Researcher: The target is a TIR domain-containing protein from Dreissena polymorpha, possibly just one domain of it.

Target sequence: MDIPSFKIKMIGRYKYHVYLAYSYEGQEFIADNVLPKLSELGYKVFSQEDIIPGLNLCSVIRKAIHVSRCVLFVVSSGCEDSNEWCIAVHMANEEAIQRRKHITLELLYDYNCLDGIPGADKLIHQNYFMEFPRHGSDHEVTAFWTDFEHKLISIDNSAIETSMTFLATNTERS

Starting minibinder sequence: SEEEKKEFRQRVNSEQRSMLAAGKSSKEIVDFLAEEMEKGDEEERGFVLTLFLVLIVYRKLNR

Backbone model:
């Protein structure tokens, strides 16, 4: 079934709205929750399923992130053992430094991978991650997705502002 | 200003890379990141979270 074009978010010069980075262990959460939500909101997504086997993994991920408006990291069990996730962290960090705008969001699904990092509680308990309420009520889950959409729109609008500034500058010179 | 935000990202990234090269403990680096997170607005705090992910990756490679 085709999605009407007016539901698709403006993408500008990018090929994807979101590069979605996750570990294999989080795949069911991605498939059942994250991807359907992003589709519902009208975002075009590059995910690990889009990586073509046999190609240079670093080059593919770097290019995919470079042509994506933002990067969404799902932090879950096994992420530090995932080559794709780890490469994406490095490539997104490099890309964020090169761009004028912040481009990353972090969704904390399962933070056992953070165990044993002294002081990590300071970052987690400051409510800087979007922590998914795995044991939460339906109300808590609904509130999470509302906050998720708000943050994703905020990053998307920042990218639009950059494009509008570029257009205004070029128009003055014309 | 966008230039100040870019300079923040470059500085914090460079400082973290220096701390990693110097063999600073994970706790020292996390304390640094937490301090920098308190200084920034929402965009800078988001970037600092990405640098925390870099620390996770670094620890795995050097276990």
């Amino acid at each position: 079934m085709d999605i009407p074009s007016f539901k698709i978010k403006m993408i500008g010069r990018y090929k994807y709205h979101v590069y979605l980075a996750y570990s294999y262990e989080g795949q069911e959460f991605i498939a059942d929750n994250v991807l359907p939500k992003l589709s519902e909101l009208g975002y075009k997504v590059f995910s690990q399923e889009d990586i073509i086997p046999g190609l240079n993994l670093c080059s593919v991920i770097r290019k995919a992130i470079h042509v994506s408006r933002c990067v969404l990291f799902v932090v879950s069990s096994g992420c530090e053992d995932s080559n794709e996730w780890c490469i994406a962290v490095h490539m997104a960090n490099e890309e964020a430094i090169q761009r004028r705008k912040h481009i990353t969001l972090e969704l904390l699904y399962d933070y056992n991978c953070l165990d044993g990092i002294p002081g990590a509680d300071k970052l987690i308990h400051q409510n800087y991650f979007m922590e998914f309420p795995r044991h939460g009520s339906d109300h808590e889950v609904t509130a999470f997705w509302t906050d998720f959409e708000h943050k994703l729109i905020s990053i998307d609008n920042s990218a639009i502002e950059t494009s509008m500034t570029f257009l205004a500058t070029n128009t003055e010179r014309s | 200003s966008e230039e100040e935000k870019k300079e923040f990202r470059q500085r914090v990234n460079s400082e973290q890379r220096s701390m990693l090269a110097a063999g600073k403990s994970s706790k020292e680096i996390v304390d640094f990141l937490a301090e920098e997170m308190e200084k920034g607005d929402e965009e800078e705090r988001g970037f600092v979270l990405t640098l925390f992910l870099v620390l996770i990756v670094y620890r795995k490679l050097n276990r």

Modeller: All structures and outcomes here are computed predictions, untested by experiment.

Researcher: How do the binder mutations D31E, M37V and V54I together change predicted affinity?

Modeller: They probably lower it, so the parent sequence stays. In binder helix 2, Asp31 forms a salt bridge with target Lys122 that the longer Glu31 does not keep. Met37 reaches target Leu123 and Tyr128, the shorter Val37 only Tyr128. In helix 3, Ile54 touches target Val89 and Asn93 just as Val54 does. The helix 2 losses may explain the drop, though no mutation is isolated.

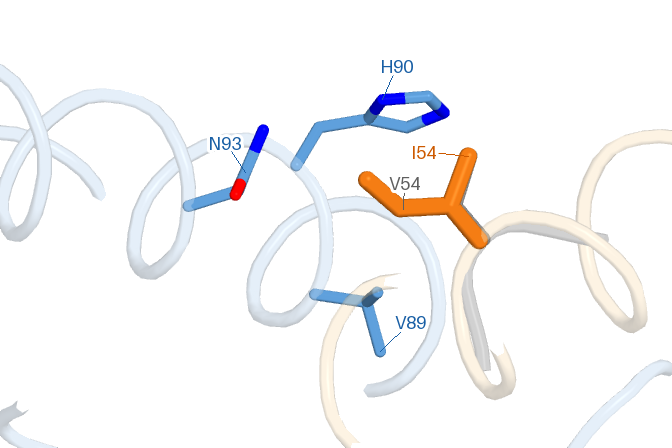
V54I beside target Val89, His90 and Asn93, with the old side chain gray, the new one orange and target residues blue. The close-ups each come from a single predicted structure, whose polar contacts are dashed; some don't hold up in repeat predictions, and the text doesn't count them.

Researcher: Does R9E make a better or a worse binder?

Modeller: Neither; predicted binding stays comparable, and the mutation is not kept. Arg9, in binder helix 1, lies against target Arg100 and hydrogen bonds to its backbone. Glu9 only grazes that region, so neither the hydrogen bond nor the positive charge seems essential.

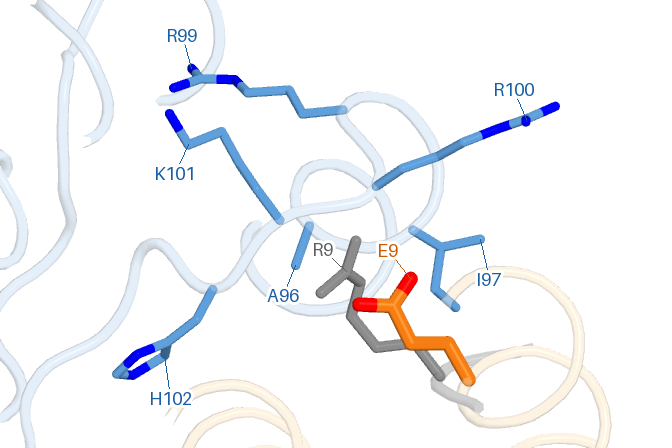
R9E with target Ala96, Ile97, Arg100 and Lys101.

Researcher: Is L53K a gain or a loss for binding?

Modeller: A large predicted loss. Leu53, in binder helix 3, nestles among target Phe73, Trp85, Val89 and Glu106. With lysine there, no reliable bound arrangement emerges. Burying a charge in this mostly hydrophobic pocket is probably too costly, even with a glutamate nearby.

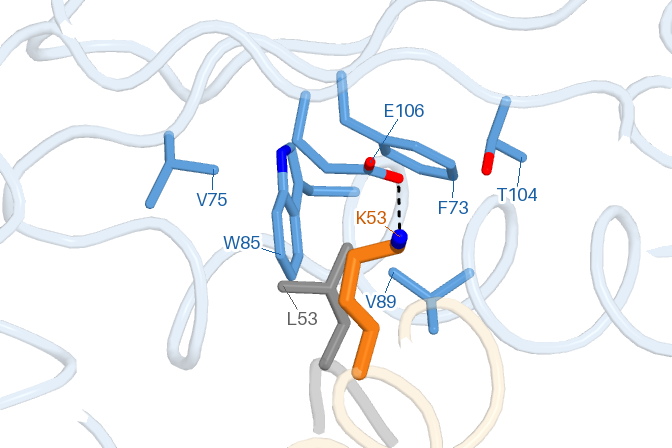
L53K with target Phe73, Trp85, Val89 and Glu106.

Researcher: Would R9M disrupt binding?

Modeller: No, it is predicted to enhance binding, and this design becomes the parent sequence. Met9 gives up arginine's hydrogen bond but rests against target Ile97, Arg100 and Lys101. A flexible, nonpolar chain plausibly suits the isoleucine and the hydrocarbon stems of those basic residues better than either charged option. Binder Glu3 also gains a salt bridge to target Arg100.

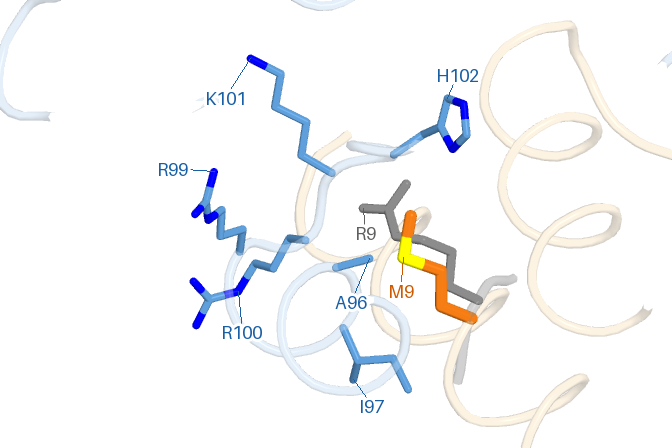
R9M with target Ile97, Arg100 and Lys101.

Researcher: What does F52W do to affinity?

Modeller: It probably leaves it unchanged, so Phe52 stays. This helix 3 residue covers a hydrophobic patch of target Leu114, Ile117, Ala120, Leu123 and Phe129. Tryptophan trades the first two for Ile124, suggesting the patch accepts either aromatic ring.

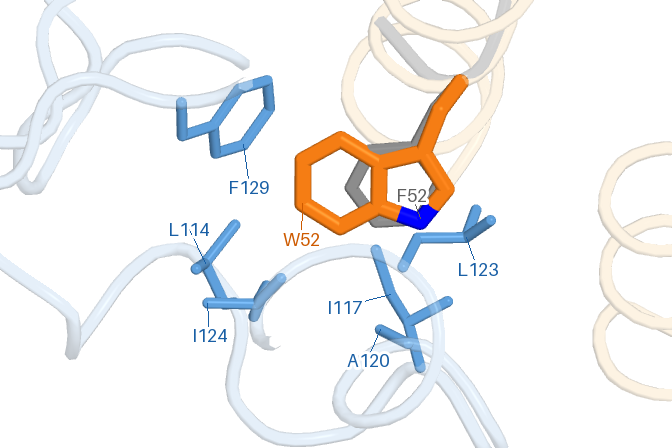
F52W with target Leu114, Ile117, Ala120, Leu123, Ile124 and Phe129.

Researcher: Is the binder better or worse with G46A?

Modeller: It is predicted to be comparable, and the parent sequence stands. Gly46, in helix 3, hardly meets target His102 and Thr104. Alanine's methyl group reaches His102, but binder Phe47 loses its backbone hydrogen bond to that residue, which may cancel any benefit.

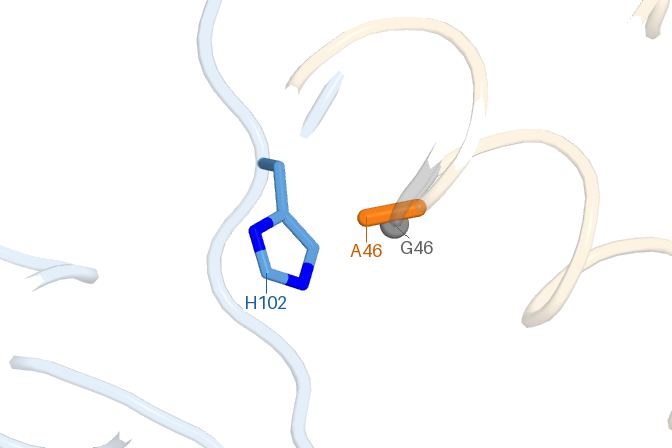
G46A next to target His102.

Researcher: Does L53A count as a gain or a loss?

Modeller: A loss, by the predictions. Of the four target residues around Leu53, alanine retains only Val89, probably leaving the pocket underfilled. Taken with the lysine result, this suggests the position needs both bulk and nonpolar character.

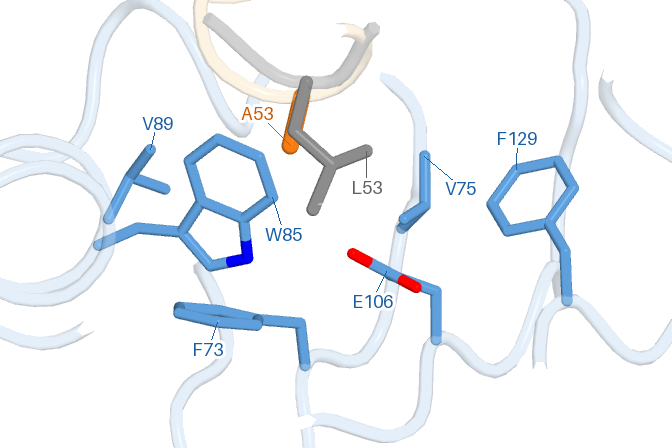
L53A with target Phe73, Trp85, Val89 and Glu106.

Researcher: Would E43S, R45F and V54Y together disrupt binding?

Modeller: Yes, the predicted disruption is severe. All three sit in binder helix 3. Glu43 leans on target His102 and hydrogen bonds to its backbone, whereas Ser43 scarcely reaches it. Phe45 keeps the contact Arg45 has with target Tyr128. Tyr54 meets target His90 in place of Val89, perhaps because the ring is too large for valine's spot. The blame cannot be divided among them.

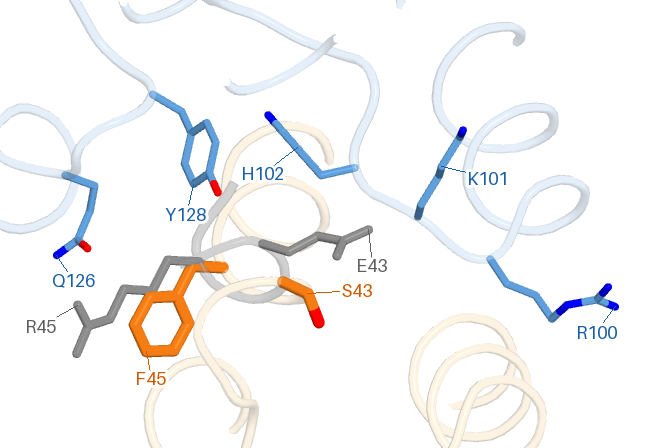
E43S and R45F with target Lys101, His102, Gln126 and Tyr128.

Researcher: How does E2I affect affinity?

Modeller: Probably very little, and it is not carried forward. At the start of binder helix 1, glutamate and isoleucine both touch target Arg100, so this contact does not seem to depend on charge.

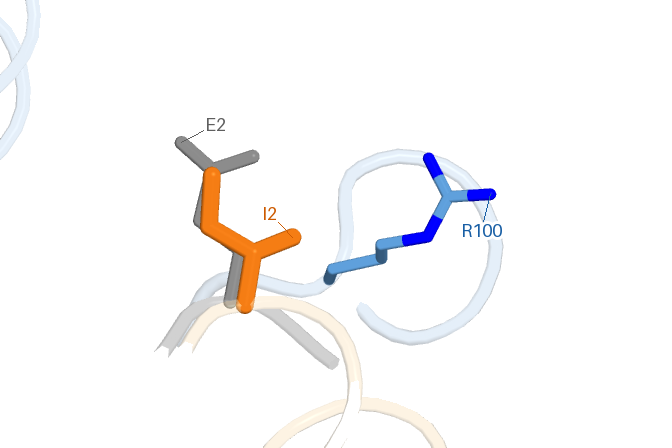
E2I beside target Arg100.

Researcher: Do K6Q, M9W and F47W make a better or a worse binder?

Modeller: A worse one, in the model. In helix 1, Gln6 removes a positive charge near target Arg100 while still touching it, but Trp9 keeps only target Ile97 of methionine's three partners. In helix 3, Phe47 lies on target Asn93, Ala96 and Ile97, while Trp47 shifts to Lys101 and His102, without the backbone hydrogen bond to the latter. The two tryptophans may be too bulky, though neither is assessed alone.

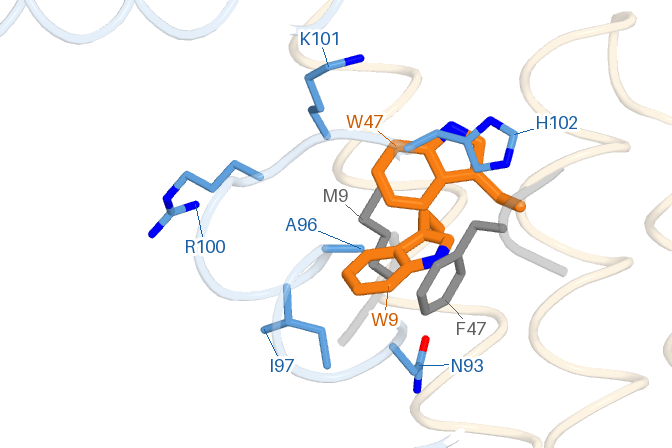
F47W and M9W with target Asn93, Ala96, Ile97, Arg100, Lys101 and His102.

Researcher: Is E43W a gain or a loss?

Modeller: It looks like a loss in predicted binding. Trp43 still touches target His102 but lacks glutamate's hydrogen bond to its backbone, and binder Phe47 loses its own bond to His102 too. Bulk apparently cannot replace polar anchoring at this target loop.

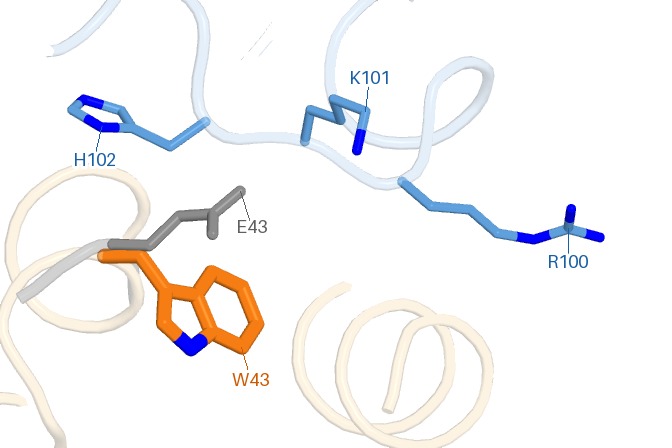
E43W with target Arg100, Lys101 and His102.

Researcher: Would L49G disrupt binding?

Modeller: No, binding is predicted to improve, and Gly49 joins Met9 in the parent sequence. Leu49, in helix 3, presses on target Tyr128 and Phe129, while glycine only brushes Glu106 and Phe129. Losing hydrophobic contact and helix propensity would usually hurt. However, binder Leu33 and Met37 now reach target Leu123, so removing the side chain may let helix 2 settle closer.

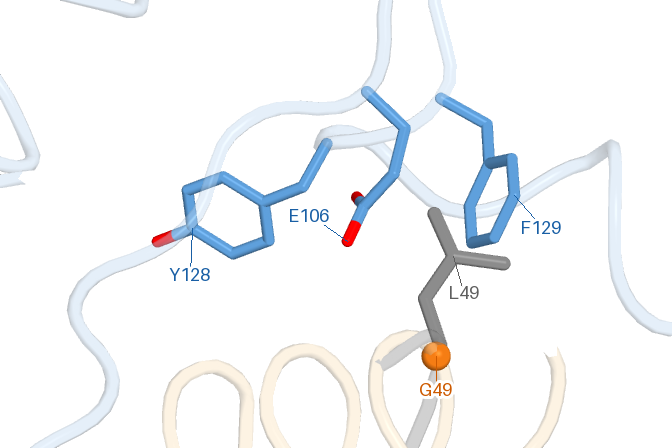
L49G with target Glu106, Tyr128 and Phe129.

Researcher: How do A34Y and G46S change affinity?

Modeller: They probably lower it. In helix 2, Ala34 touches target Lys122, and Tyr34 adds Leu123, but binder Asp31 loses its salt bridge to Lys122. In this parent sequence, Gly46 makes a backbone hydrogen bond to target His102, which Ser46 replaces with simple contact. Either mutation could be responsible.

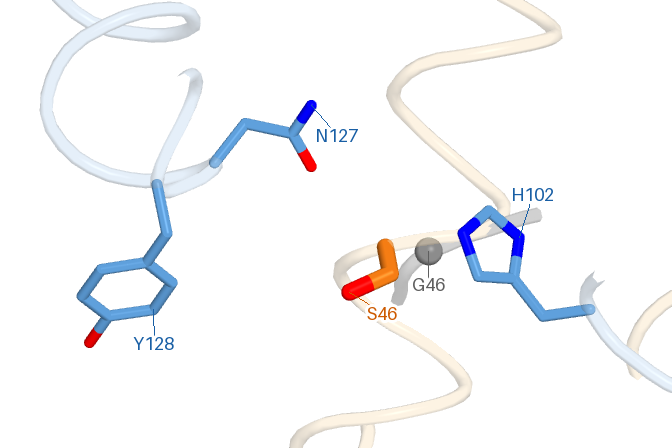
G46S with target His102, Asn127 and Tyr128.

Researcher: Is the binder better or worse with K6Y and V48I?

Modeller: Better, by prediction, and both enter the parent sequence. Binder Lys6 puts a positive charge near target Arg100. Tyr6 removes that repulsion and spans Arg100 and Ile97, as suits an aromatic ring. Position 48, in helix 3, has no lasting target contact with either side chain. Tyrosine is the likelier cause, but isoleucine could contribute through the binder's own fold.

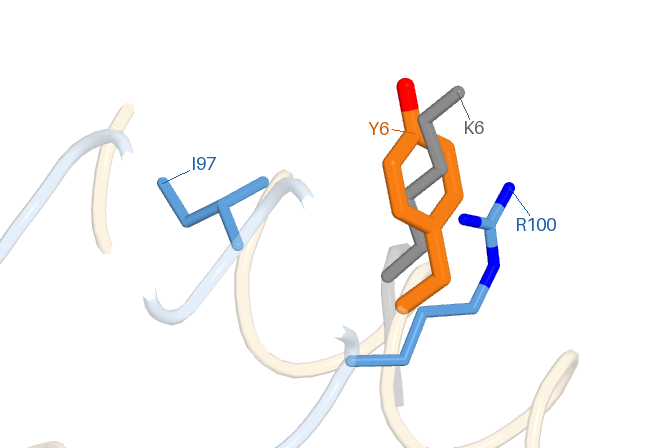
K6Y with target Ile97 and Arg100.

Researcher: Is F47H a gain or a loss?

Modeller: A predicted loss. His47 hydrogen bonds to target Asn93 and, through its backbone, to His102, but gives up phenylalanine's packing on Asn93, Ala96 and Ile97. That largely nonpolar surface seems to value a snug phenyl ring above added hydrogen bonds.

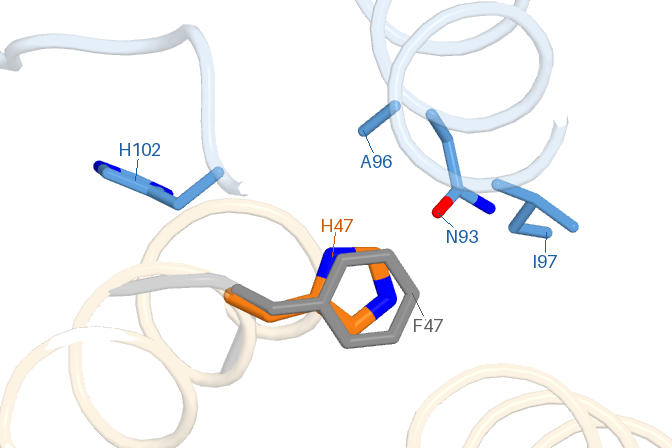
F47H with target Asn93, Ala96, Ile97 and His102.

Researcher: Would E42S, E43Y and F52M disrupt binding?

Modeller: Yes, they are expected to weaken it. In helix 3, Glu42 hydrogen bonds to target Asn127 and rests on Tyr128, while Ser42 makes only glancing contact with Tyr128. Tyr43 forfeits glutamate's salt bridge to target Lys101 and hydrogen bond to His102. Met52 loses target Leu114 and Ile117 and gains Ile124. Tryptophan makes that same trade without a predicted penalty, which hints that the lost glutamates matter more.

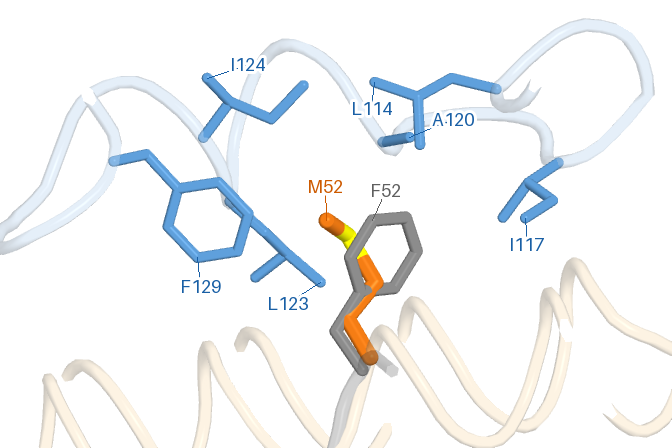
F52M with target Leu114, Ile117, Ala120, Leu123, Ile124 and Phe129.

Researcher: What do L20M, G40A and L61Q do to affinity?

Modeller: They probably raise it, and all three join the parent sequence. They lie in binder helix 1, a loop and helix 3, respectively, and none touches the target consistently before or after. The contacts do not explain the gain. Binder Asp31 even loses its salt bridge to target Lys122, so that pairing appears dispensable.

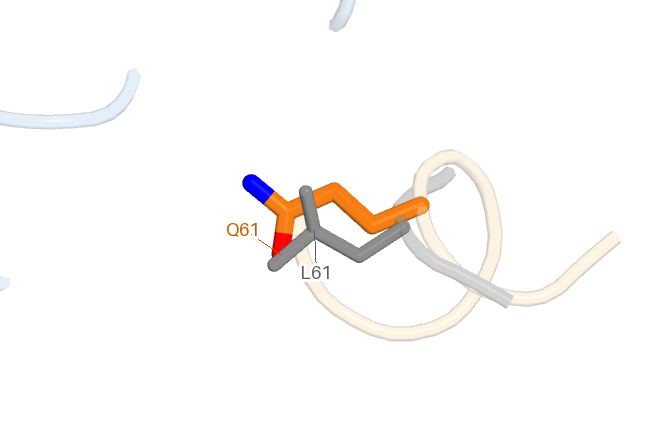
L61Q, with no target residue close enough to be drawn.

Researcher: Do F47N, T50I and L53N give a better or a worse binder?

Modeller: A far worse one, the model predicts. Along helix 3, Asn47 leaves target Ala96 and Ile97 and touches only His102. Ile50 adds contact with target Phe73 but cannot make threonine's hydrogen bond to Thr104. Asn53 retains target Trp85 and Val89, losing Phe73, Glu106 and Phe129. Small polar residues probably suit neither hydrophobic site, in line with the single mutations at 47 and 53, though the cost of T50I itself is unknown.

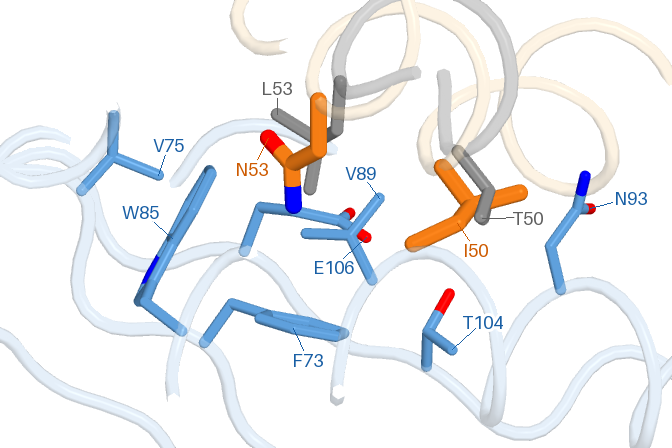
L53N and T50I with target Phe73, Trp85, Val89, Asn93, Thr104 and Glu106.

Researcher: Are E43S, F52A and R59Y together a gain or a loss?

Modeller: A loss in predicted binding, so the parent sequence stands. Ser43 again lacks glutamate's hold on target Lys101 and His102. Ala52 touches only target Phe129, giving up the patch from Leu114 to Ile124. Near the end of helix 3, Arg59 touches target Ile117, while Tyr59 adds Gly116 and Pro118, with a hydrogen bond to the Gly116 backbone. Any benefit there seems outweighed by the other two mutations.

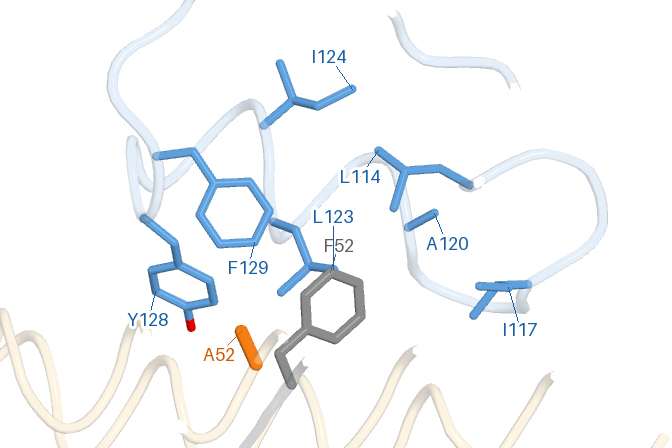
F52A with target Leu114, Ile117, Ala120, Leu123, Ile124 and Phe129.

Researcher: Which design is best overall?

Modeller: The one carrying K6Y, R9M, L20M, G40A, V48I, L49G and L61Q. It is predicted to bind far better than the starting design, with a confidently modelled interface.

Final sequence: SEEEKYEFMQRVNSEQRSMMAAGKSSKEIVDFLAEEMEKADEEERGFIGTLFLVLIVYRKQNR

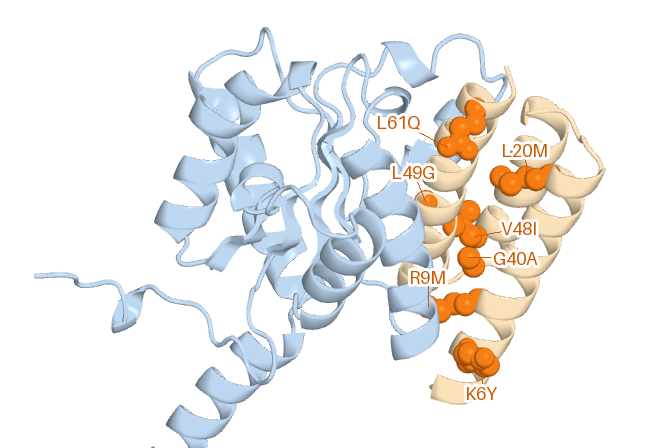
The final complex, with the target pale blue, the binder pale orange and the side chains that differ from the start as orange spheres.

Researcher: What does this target want from a binder?

Modeller: The predictions favor a hydrophobic core on binder helix 3: leucine at 53 for the target's Phe73, Trp85 and Val89 pocket, phenylalanine at 47 over Ala96 and Ile97, and an aromatic ring at 52 by Ala120 and Leu123. They prefer glycine to leucine at 49. Polar anchors accompany this core, with the best evidence for Glu43 at target His102. Binder Glu42, Thr50 and Lys60 also bond to target Asn127, Thr104 and Asp81, respectively, but none is assessed alone.

On helix 1, the predictions favor uncharged side chains against target Ile97 and Arg100, namely methionine at 9 and probably tyrosine at 6. Helix 2 adds nonpolar contact with target Leu123 through binder Val30, Leu33 and Met37. They argue against charge or a small side chain at 53, a polar residue at 47 and replacing Glu43, and, less firmly, against tryptophan at 9 or 47 and tyrosine at 54.